Client: My target is a peptidase C39 domain-containing protein from Andrewesvirinae, possibly just one domain of it: MEKFTCFNYNPTKARIGDCVLRAITAFEYVERKLKNVEQISSEELYEKVKLGITSYGDYTLQRYFEKYLSEHGYVRVEAFNYIDNIRIRTENQLAMFCKNFNVMALALSNTHMAYVDPILGVVDTWDSRRKRLEYFYIKEEDVERLELKLTEDVDGNTNIKRVSTKENTIGYNKINGKSPIQMGLK

The starting minibinder is: QTRLQIIREAMRNAPGLSSAAQDQLFDEYIDVRREFQESGISFADLAEELDADDDDDDDDDDDDDDDDQ

Where does it sit?

Consultant: Its helices cover a nonpolar patch including target F7, V30, L34, I119 and L120, bordered by charged K33 and D117. An acidic tail trails beyond. All structures and binding effects here come from computation, not measurement.

Client: What does the binder mutant Y29->V/D59->L do?

Consultant: Binder Y29 hydrogen-bonds to target D117 and rests against I119 and L120; tail residue D59 grazes target Q93. The result is a predicted loss, with no reliable pose. Valine lacks tyrosine's reach and hydroxyl, a plausible cause, though the replacements aren't separated.

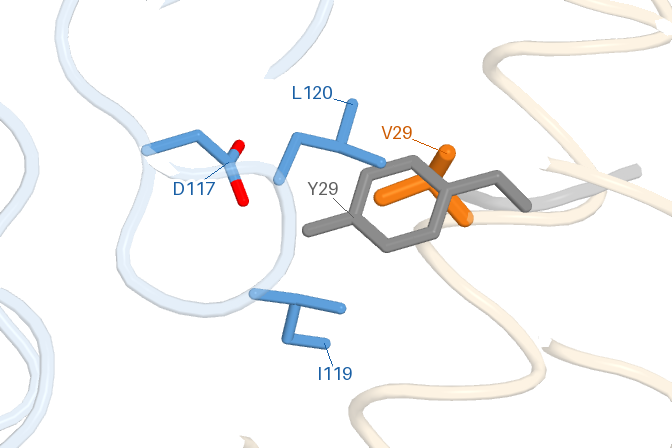
Y29->V near target D117, I119 and L120, with the old side chain gray, the new orange and target residues blue. Only one of the repeated predictions is pictured each time, with dashes for its possible hydrogen bonds; some don't hold up in repeat predictions, and the text doesn't count them.

Client: And R33->N/D61->Y?

Consultant: Binder R33 lies along target L34, P118 and I119 and salt-bridges D117; binder D61 pairs with target R87. This mutant is predicted to destabilize the complex, and its placement is uncertain. Removing either charge pair could be responsible.

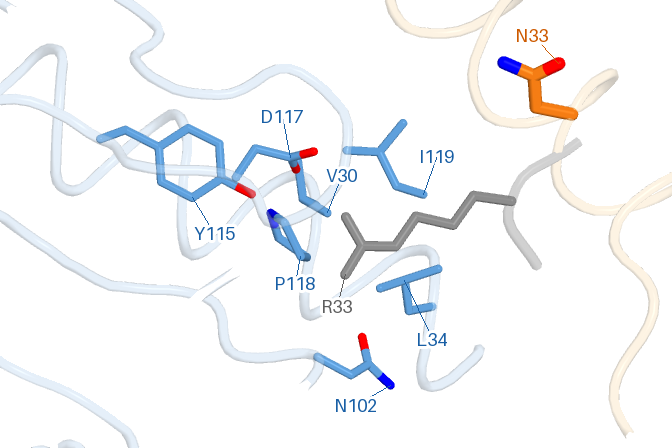
R33->N, overlaid on the earlier pose, near target L34, D117, P118 and I119.

Client: What about L4->Y/Q69->N?

Consultant: Binder L4 touches target I119, and terminal Q69 touches target W126. A loss is predicted. Without a dependable pose, the cause stays unclear.

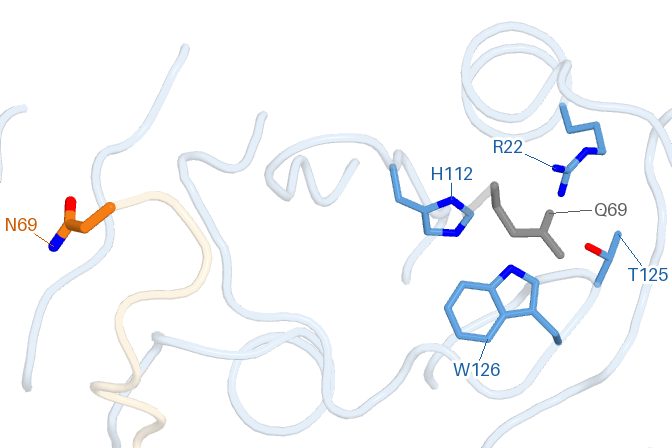
Q69->N, overlaid on the earlier pose, near target H112 and W126.

Client: R34->E/D56->K?

Consultant: Binder R34 hydrogen-bonds to target N36 and the K33 backbone; binder D56 touches target M1. Reversing both charges brings a predicted loss and no trustworthy pose. Glutamate cannot donate arginine's hydrogen bonds, which may contribute.

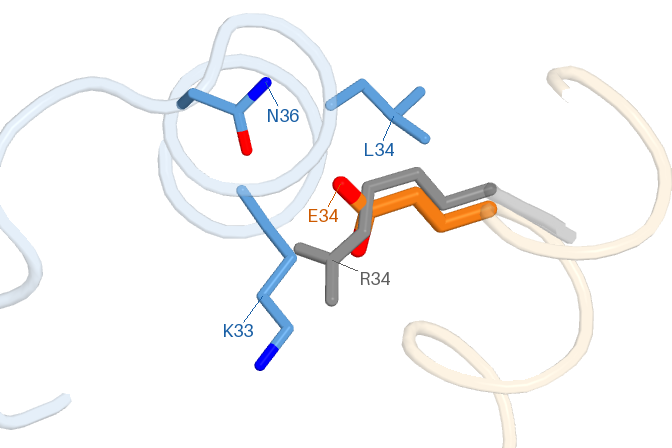
R34->E beside target K33, L34 and N36.

Client: How does F26->H/D53->E fare?

Consultant: Binder F26 nestles among target F7, Y9, Y29, V30 and L120, while D53 has no lasting contact. The pair is predicted to destabilize the complex, leaving the pose unresolved. Histidine is probably too polar for this pocket.

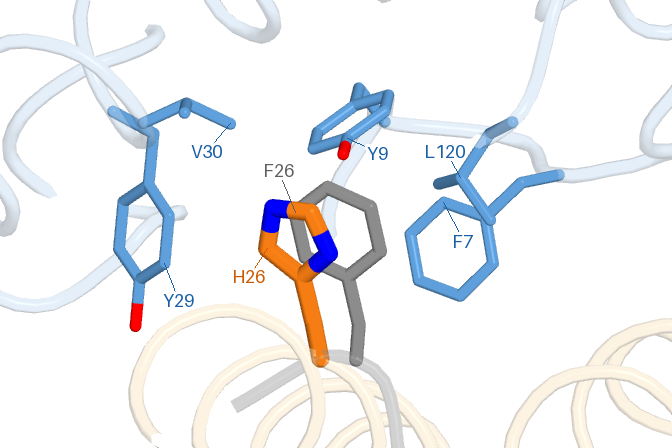
F26->H among target F7, Y9, Y29, V30 and L120.

Client: And F43->M/D66->N?

Consultant: Binder F43, in helix 3, meets target N102 and I119; D66 brushes target K131. Predicted binding is essentially unchanged, so the starting design remains the current lead. Methionine keeps both partners in a shifted pose, suggesting the ring is dispensable, and N66 makes no steady contact.

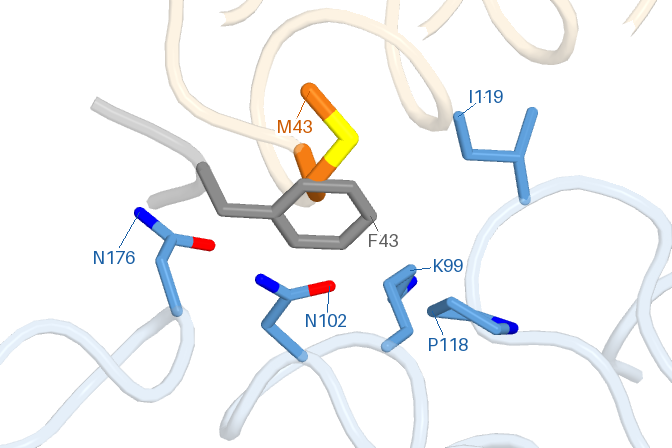
F43->M near target N102, P118 and I119.

Client: Y29->D/F43->L?

Consultant: These replace the binder's tyrosine at target D117 and phenylalanine at target I119. They give a predicted loss, with no credible pose. Since position 43 tolerates methionine, I suspect the aspartate, which removes ring packing and puts negative charge near D117.

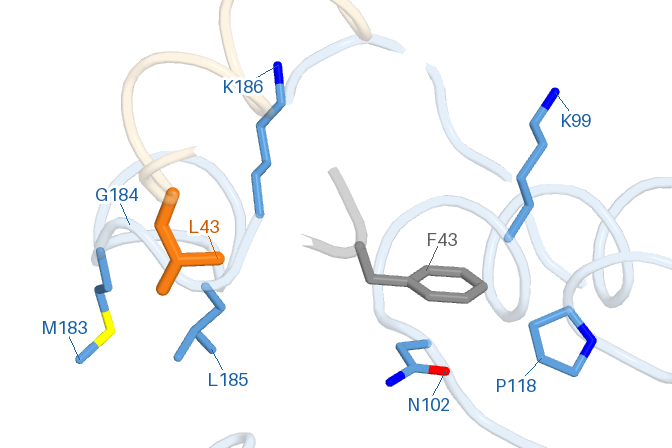
F43->L, overlaid on the earlier pose, near target K99, N102 and P118.

Client: What about R33->L/E38->R?

Consultant: Binder R33 supplies the salt bridge to target D117, while E38 only skims target N36. Again there is a predicted loss and no settled pose. Both mutants lacking R33 lose, hinting that its charge matters, though each carries another replacement.

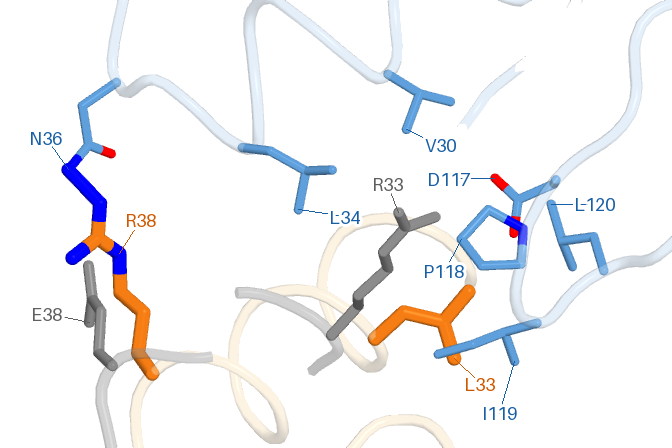
R33->L/E38->R near target L34, N36, D117 and I119.

Client: D64->E alone?

Consultant: Tail residue D64 has no stable target partner. The prediction is roughly neutral, and the current lead stands. The pose shifts and glutamate just reaches target R130, apparently too lightly to matter.

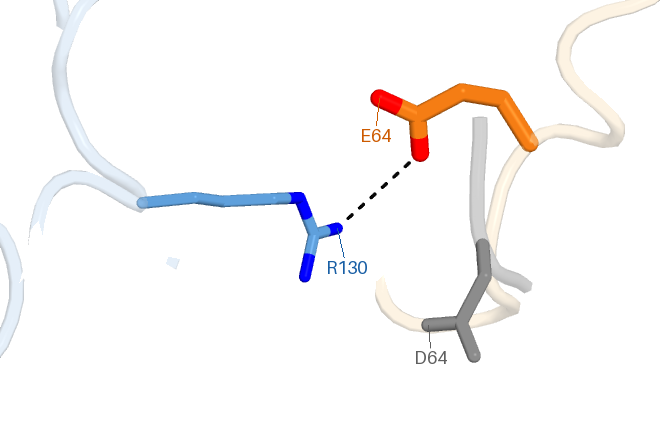
D64->E near target R130, with the old binder overlaid on the new pose.

Client: And F26->M?

Consultant: This replaces the binder's ring in the pocket around target F7 and L120. It is predicted to stabilize the complex and becomes the current lead. Methionine gives up target Y9 but keeps F7, Y29, V30 and L120, and binder Q22 gains a hydrogen bond to target K13. Considering histidine too, the pocket seems to favor a flexible, nonpolar chain.

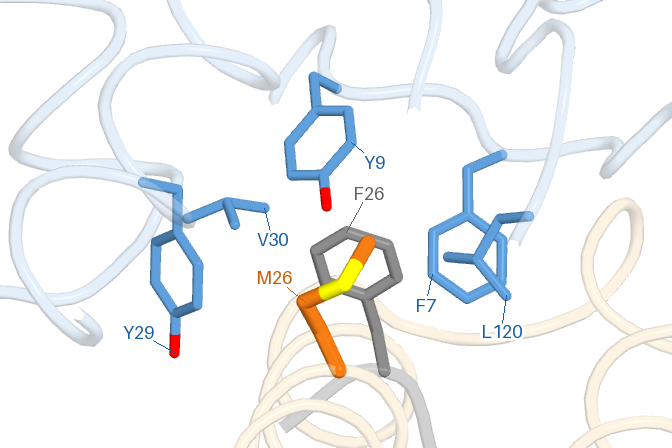
F26->M among target F7, Y9, Y29, V30 and L120.

Client: What does P15->A/I30->V do on that background?

Consultant: Binder P15 touches target C6, and I30 contacts target V30, K33 and L34. This is a predicted gain, and both replacements carry forward. The pose shifts: binder R12, A14 and A15 form backbone hydrogen bonds with target C6, while the new valine retains K33 and L34. Alanine has the backbone NH that proline lacks, which may help the loop pair with the target's strand, but neither replacement is isolated.

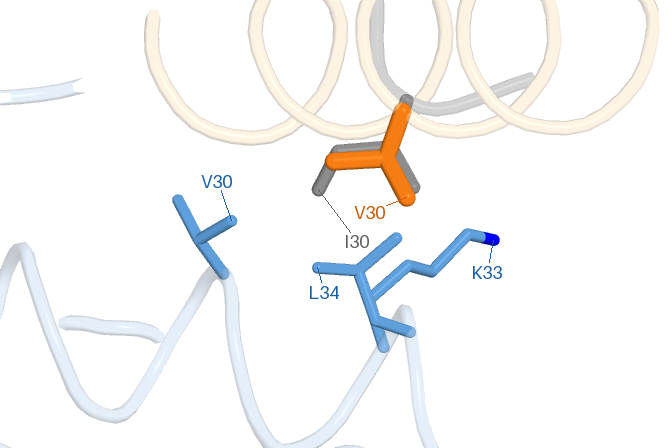
I30->V beside target V30, K33 and L34.

Client: L17->Y/D23->E?

Consultant: Binder L17's backbone hydrogen-bonds to target K13, and D23 to both the side chain and backbone of target S42. Against the current lead, a loss is predicted. Y17 preserves its bond, but E23 keeps only the one to S42's backbone. Glutamate may be too long there.

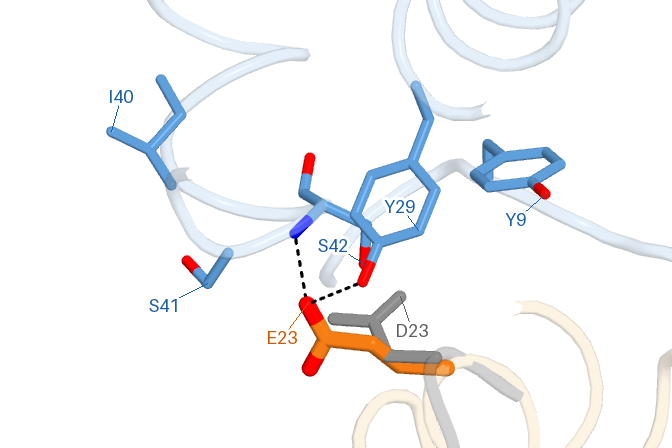
D23->E near target Y29, S41 and S42.

Client: How about R8->Y/F43->A?

Consultant: Binder R8 lies against target K3, a like charge; F43 now touches target N102, P118 and I119. The mutant is predicted to stabilize the complex, making it the current lead. Y8 contacts target K3 and L120, and A43 keeps N102 and I119. Binder L46 reaches target I119, and Q37 hydrogen-bonds to target N102. Relieved repulsion, closer seating of helix 3, or both could explain it.

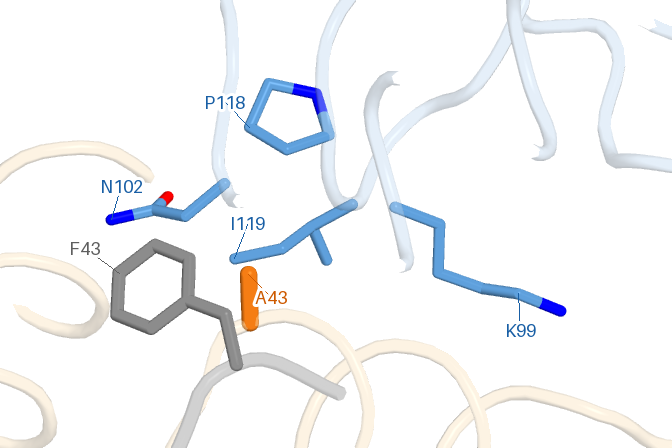
F43->A near target K99, N102, P118 and I119.

Client: M11->I/G16->D?

Consultant: Binder M11 leans on target F7 and L120; G16 has no consistent partner. Together the replacements give a predicted loss. Isoleucine keeps those contacts and D16 salt-bridges target R15, but binder A15 loses target N8. The contacts explain little; perhaps the loop needs glycine's flexibility.

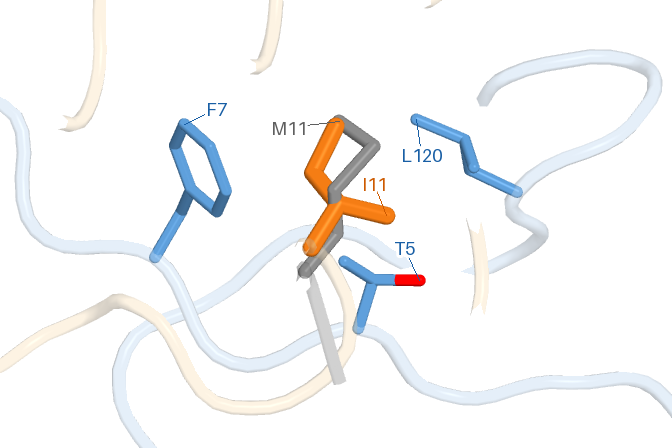
M11->I near target T5, F7 and L120.

Client: And Q22->M/D63->E?

Consultant: Binder Q22 now sits against target F7 and N8, hydrogen-bonding to N8's backbone; D63 touches target R132. This is predicted to destabilize the complex. Methionine keeps the packing without that bond, E63 loses its contact, and the loop's backbone bonds to target C6 disappear. Glutamine may help hold the loop in place.

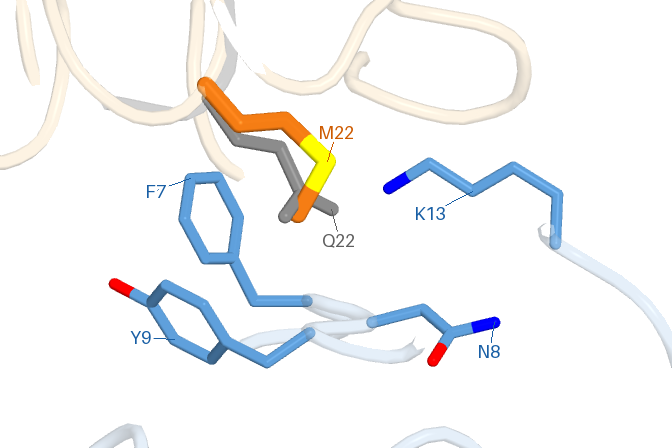
Q22->M near target F7, N8 and K13.

Client: S19->E/Q22->E?

Consultant: Binder S19 hydrogen-bonds to target E43, and Q22 to the target's N8 backbone. The predicted loss is large, with no reliable pose. Both hydrogen-bond donors become acids, and E19 would probably repel E43.

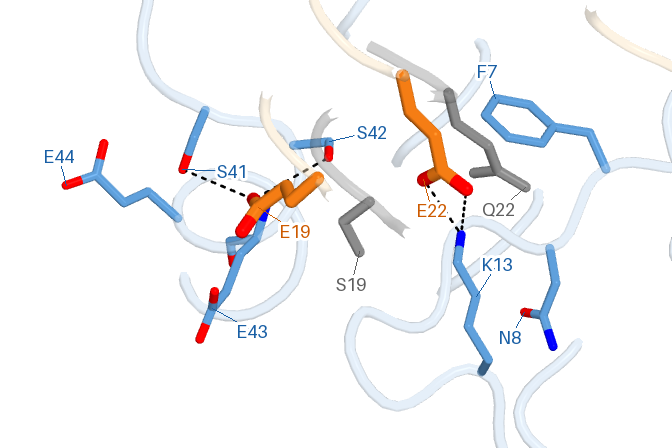
S19->E/Q22->E near target F7, N8, K13 and E43.

Client: Which design comes out best overall?

Consultant: The one carrying R8->Y/P15->A/F26->M/I30->V/F43->A, a large predicted gain over the start, with a confidently modelled interface: QTRLQIIYEAMRNAAGLSSAAQDQLMDEYVDVRREFQESGISAADLAEELDADDDDDDDDDDDDDDDDQ

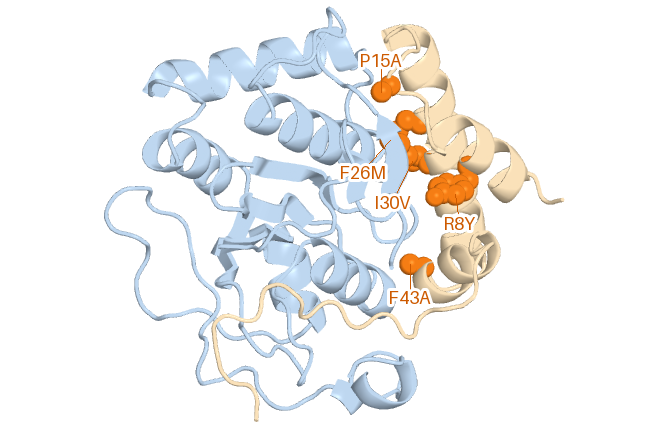
The final complex, with the target pale blue, the binder pale orange and side chains differing from the start as orange spheres.

Client: So what does this target want from a binder?

Consultant: The predictions favor nonpolar packing around target F7, I119 and L120, from binder M26, M11, Y8 and L46, with small side chains accommodated at 30 and 43. They favor binder Y29 and R33 facing target D117, and a loop with alanine at 15 whose backbone pairs with target C6. At the rim, they favor keeping binder S19, Q22, D23 and R34 for hydrogen bonding.

They disfavor histidine at 26, acids at 19, 22, 29 or 34, and removing R33. Most of this rests on paired replacements; only methionine at 26 shows a predicted gain on its own.